Minibinder design against bacterial serine acetyltransferase

The target is a bacterial serine acetyltransferase.

Target sequence: MKYLRTSLELTGLCQLAAGQVNNILCDNDPIHAADLMPSAATALERLTHCFAHVNNGYFFDGSQSVFDHLHGDQYAMWLYFLSNQLHREGAPAGWCKKLFLLNKALHGCDIFHEVSLPSIFLLVHPLGTVLGRGNYGDYLIAYQRVGIGSNHNIYPTLGNHVTLRPGSSVLGRSVVGDNCSIAAESLLLDRDLPPNSVYIGNPREHIIRTQIHVQPIWRT

Starting minibinder sequence: MYSDPKPDPEIKRQLRIRARYLARLLDRLGGGPDAERAMREIREQFAGTNDLEDALDFAAMSLRRNGFSSRTIADAHEIFDDVIAAS

Every structure and every effect on binding described here is predicted by computation, not measured.

The first variant replaces R with Q at position 64, in the binder's third helix, and its predicted affinity is lower than that of the starting design. R64 only brushes target E185, I200, G201 and E205. Q64 rests against E185, and binder Y2 picks up target H125, but a positive charge beside two glutamates is probably worth more than these contacts. The starting design remains the template, the best design so far and the basis for further replacements.

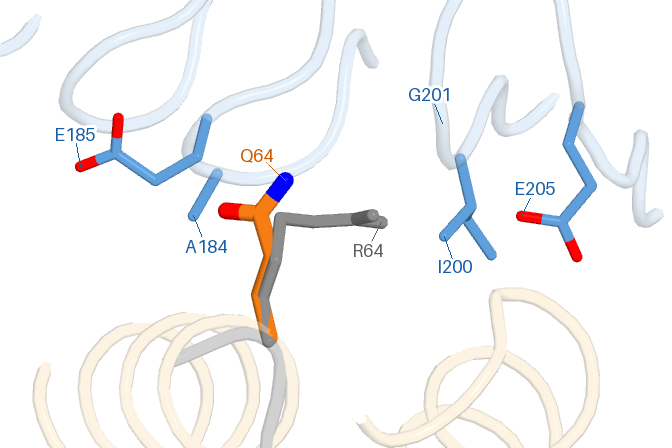
R to Q at position 64 near target E185, I200, G201 and E205, with the old side chain in gray, the new one in orange and target residues in blue. Dashes in these pictures mark polar contacts in a single prediction; some don't hold up in repeat predictions, and the text doesn't count them.

Changing S to K at position 70, in the fourth helix, makes predicted affinity much lower. S70 sits against target I200 and H206 and hydrogen bonds to both the backbone and side chain of E205. With lysine, the complex cannot be modelled reliably. A long side chain probably does not fit where serine nestles, even with a glutamate nearby.

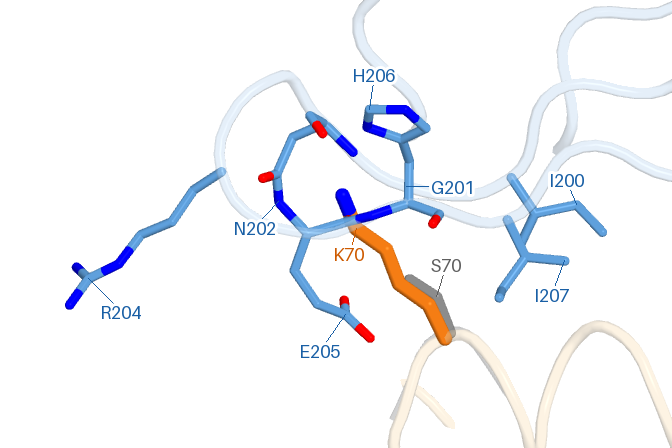
S to K at position 70, overlaid on the template's pose, with target I200, E205, H206 and I207.

The next variant combines D to E at position 57, S to D at position 70 and R to Q at position 71. Predicted affinity is far lower, and the binder finds no dependable placement. In the template, D57 on the third helix forms a salt bridge with target R165 and touches P166, while R71 grazes target E205 and I207. An aspartate at 70 could repel E205, but the three replacements cannot be judged separately.

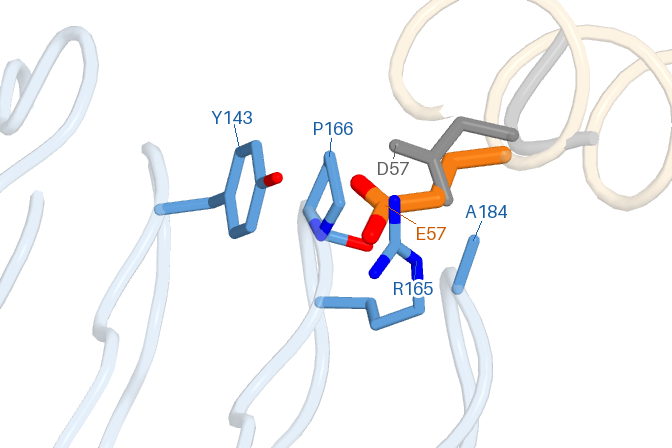
D to E at position 57, overlaid on the template's pose, with target Y143, R165 and P166.

With H to Y at position 77, in the fourth helix, predicted affinity is higher. The histidine lies against target I200 and R209, and the tyrosine keeps both contacts while also reaching A183. Its larger ring appears to cover this mostly nonpolar patch more fully. This variant becomes the template.

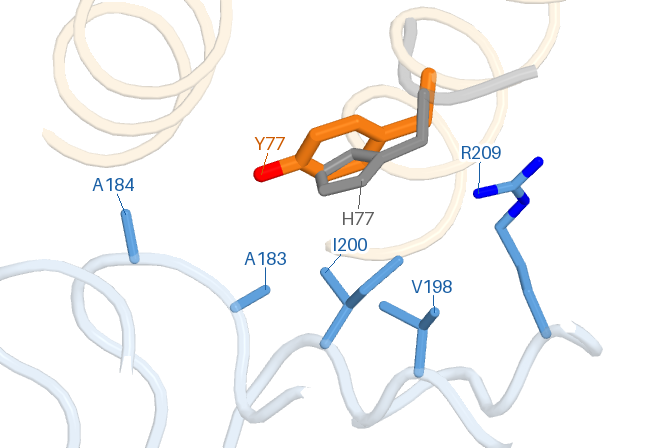
H to Y at position 77, with target A183, V198, I200 and R209.

Replacing M with E at position 61, in the third helix, gives a much lower predicted affinity. M61 leans on target E185, whereas the variant has no trustworthy bound structure. A likely reason is that a neutral side chain gives way to a negative charge right beside another one.

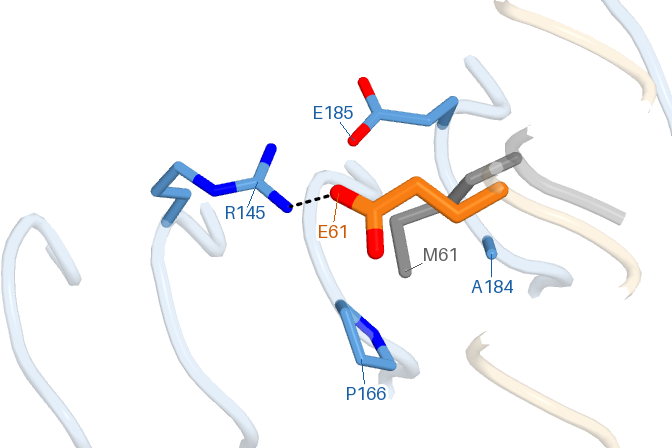
M to E at position 61, with target R145, P166, A184 and E185.

M to F at position 61, R to Q at position 64 and S to F at position 70 together also leave predicted affinity far lower, with the binding mode unresolved. In the current template, R64 forms a salt bridge with target E205, and S70 hydrogen bonds to the backbones of target I200 and E205. The variant gives up that charge and puts a bulky ring in the serine's place. Both echo earlier losses, so little can be said about F61 itself.

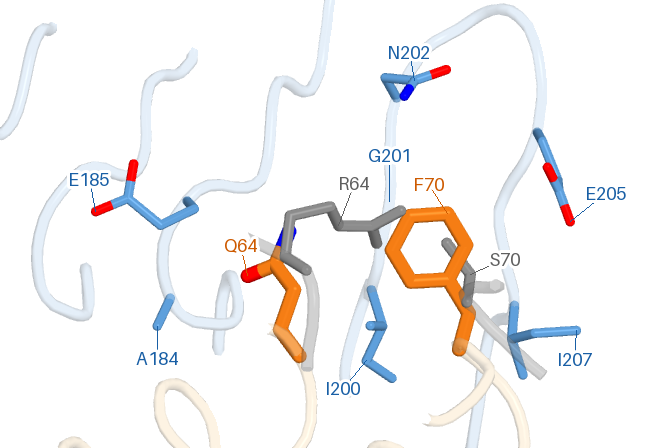
S to F at position 70 and R to Q at position 64, with target E185, I200, G201, E205 and I207.

A to V at position 60, in the third helix, yields a higher predicted affinity. The alanine hardly reaches target A184, while the valine packs against it, probably filling a small nonpolar gap. Binder R71 loses its packing on target I207, at no evident cost. V60 joins Y77 in the template.

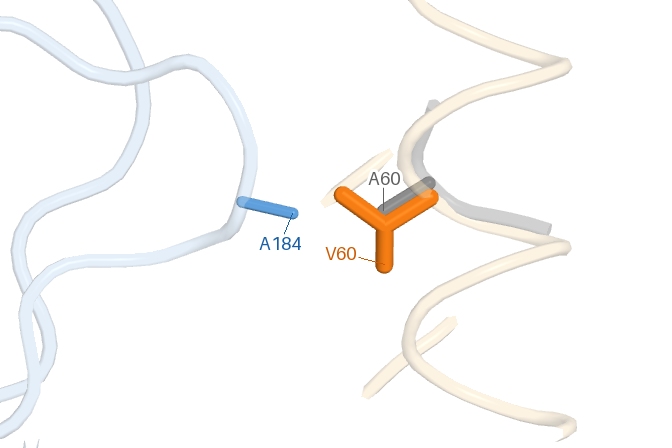
A to V at position 60, with target A184.

When E becomes L at position 78, in the fourth helix, predicted affinity is lower. Neither side chain does more than skim target R209. Elsewhere, binder A74 gains contact with R209, but Y77 loses it and M61 comes away from target P166. The cost may lie in this shift in packing more than in any contact made by position 78.

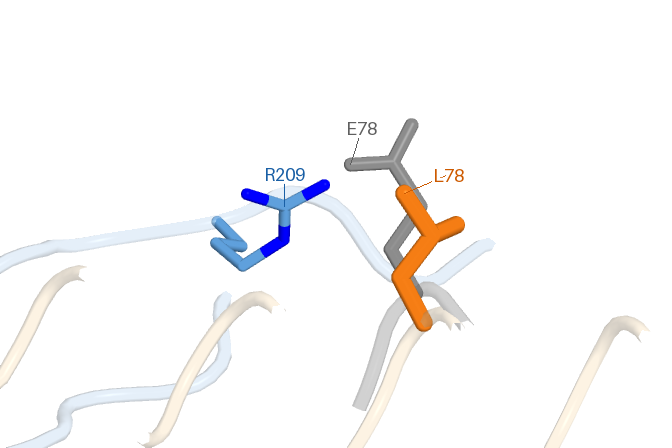
E to L at position 78, with target R209.

Another variant carries D to Y at position 57, R to F at position 64 and E to Q at position 78. Its predicted affinity is much lower, and no convincing complex emerges. Aromatic rings cannot reproduce the salt bridges from D57 to target R165 and from R64 to target E205. Losing both is a plausible cause, though no single replacement is isolated.

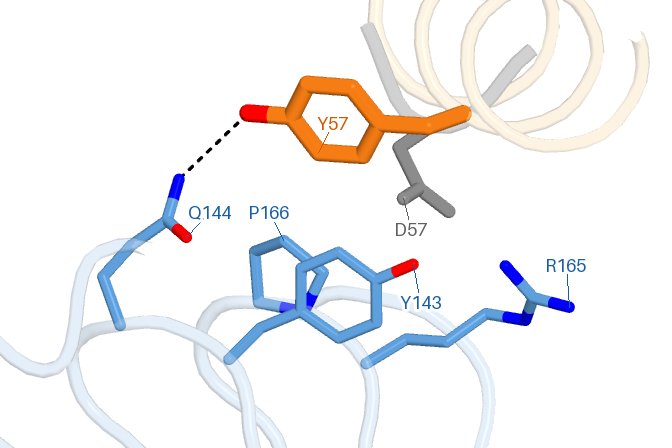
D to Y at position 57, with target Y143, Q144, R165 and P166.

Exchanging R for W at position 71, in the fourth helix, sends predicted affinity far lower. The arginine has only glancing contact with target E205 and I207. The tryptophan settles onto I207, while binder A74 loses its own contact with that residue. Removing a positive charge near E205 may contribute, but the contacts do not explain so large a drop.

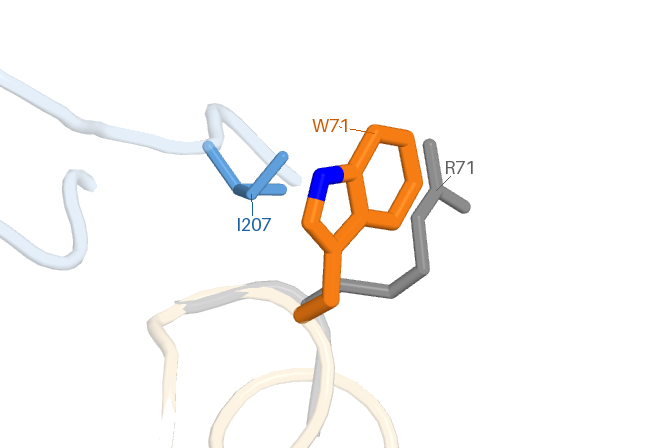
R to W at position 71, with target I207.

For S to R at position 3, D to I at position 57 and R to I at position 64, predicted affinity is again much lower, and the binder's placement is uncertain. S3, in the N-terminal loop, only just reaches target Y58. The isoleucines remove the same salt bridges to target R165 and E205 that the aromatic replacements did. This suggests that nonpolar bulk is no substitute for these charges, although an effect of R3 cannot be excluded.

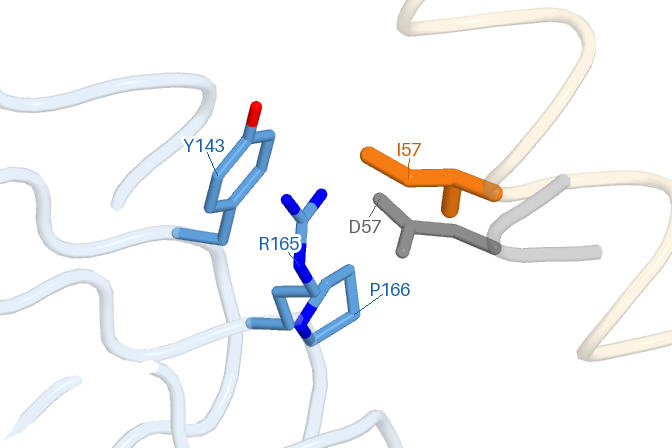
D to I at position 57, with target Y143, R165 and P166.

Making Y to Q at position 2, V to A at position 60 and S to A at position 70 results in a far lower predicted affinity. The faint contacts of Y2 with target N56 and Y58 disappear, A60 gives up the packing on target A184, and binder M61 leaves target P166. A70 still fits against target I200, E205 and H206 and keeps a hydrogen bond from its own backbone to E205, but it loses the serine's other hydrogen bonds and its contact with I207. The missing hydroxyl and the return to A60 probably both contribute.

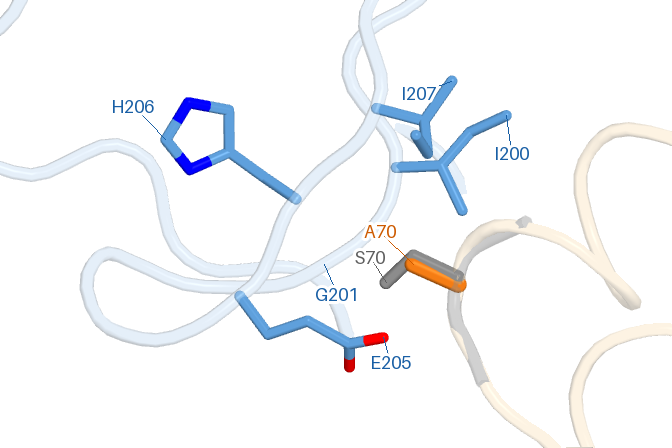
S to A at position 70, with target I200, G201, E205, H206 and I207.

D to I at position 54, in the third helix, comes out with lower predicted affinity. The aspartate lightly touches target Y143, and the isoleucine just as lightly touches target R165. These marginal contacts do not account for the result, though an acid may suit the surroundings of an arginine better than a hydrocarbon does.

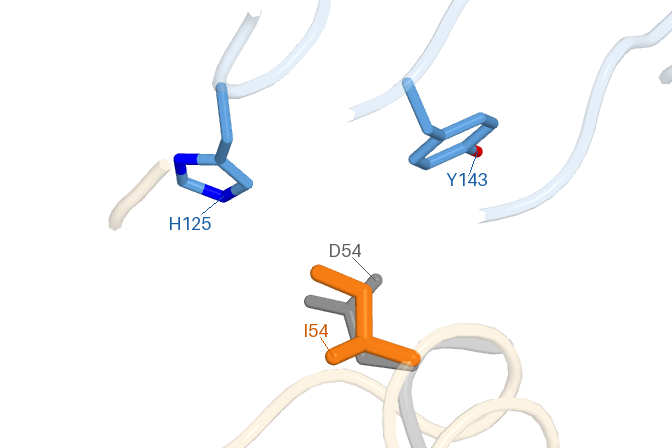
D to I at position 54, with target H125 and Y143.

A variant with P to E at position 33, G to V at position 48 and M to I at position 61 has higher predicted affinity. Positions 33 and 48, in the second helix, make no lasting contact with the target before or after. M61 packs on target P166 and E185, whereas I61 packs on A184 and E185. Binder R65 gains a salt bridge to E185, despite coming near the positive charge of target R145, and binder Y2 now rests on target H71. I61 is the only replacement at the interface, but the other two could act through the binder's fold, so the credit cannot be assigned. All three enter the template.

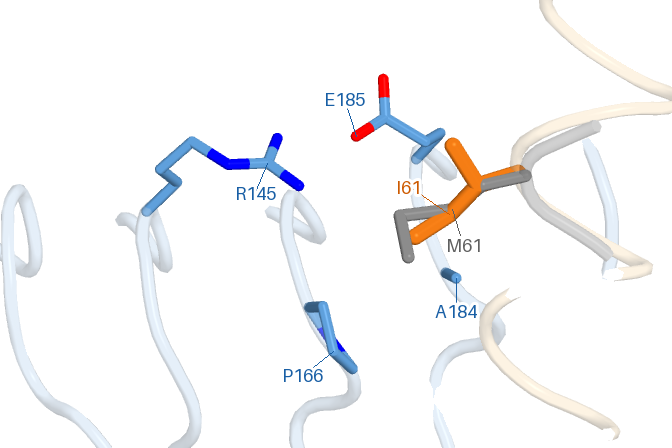
M to I at position 61, with target R145, P166, A184 and E185.

Predicted affinity is lower after replacing D with N at position 81, in the fourth helix. D81 forms a salt bridge with target R209, while the similarly sized but neutral asparagine holds no stable contact. Binder E78 pairs with R209 instead, apparently without making up the loss.

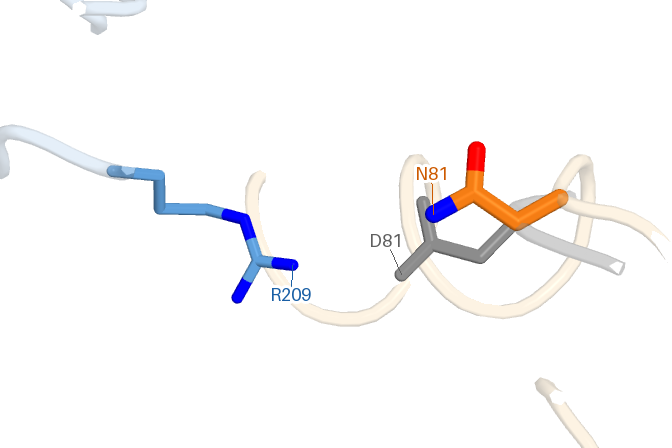
D to N at position 81, with target R209.

E to A at position 78 leaves predicted affinity essentially unchanged. Both residues make only slight contact with target R209. The charge therefore seems dispensable here, and the earlier loss with leucine more likely reflects that particular side chain. The template keeps E78.

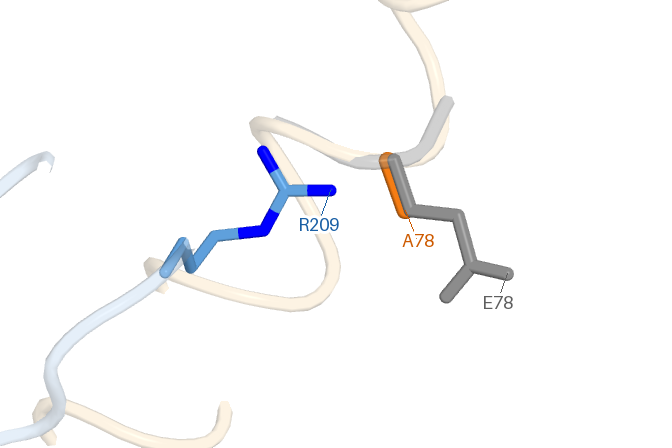
E to A at position 78, with target R209.

The best design is this template, which differs from the start by E33, V48, V60, I61 and Y77. Its predicted affinity is much higher than that of the starting design, and its interface is modelled with confidence.

Final minibinder sequence: MYSDPKPDPEIKRQLRIRARYLARLLDRLGGGEDAERAMREIREQFAVTNDLEDALDFAVISLRRNGFSSRTIADAYEIFDDVIAAS

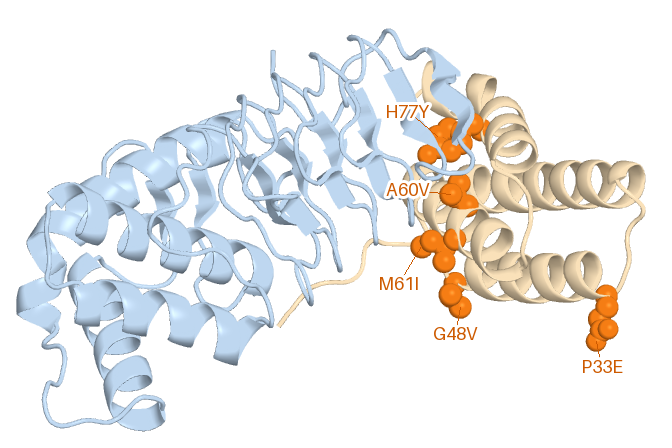
The whole final complex, with the target in pale blue, the binder in pale orange and the side chains that differ from the start as orange spheres.

Against this target, the predictions favor close nonpolar packing from the binder's third and fourth helices, surrounded by complementary charges. Valine at 60 and isoleucine at 61 cover target A184, with I61 also against E185. Tyrosine at 77 spans target A183, V198, I200 and R209, supported by binder I73 and A74. Position 70 is best left as serine, which is small and hydrogen bonds to the target around I200 and E205.

The favored charges are acids at 53 and 57 facing target R165, an aspartate at 81 facing R209, and arginines at 64 and 65 facing E205 and E185. Single replacements support the charges at 64 and 81, while the case for 57 rests on combined replacements and that for 53 and 65 on modelled contacts alone. The predictions argue against a long or bulky residue at 70, an acid at 61 and the removal of these salt bridges. They also disfavor large nonpolar side chains at the marginal positions 54, 71 and 78, although 78 tolerates alanine.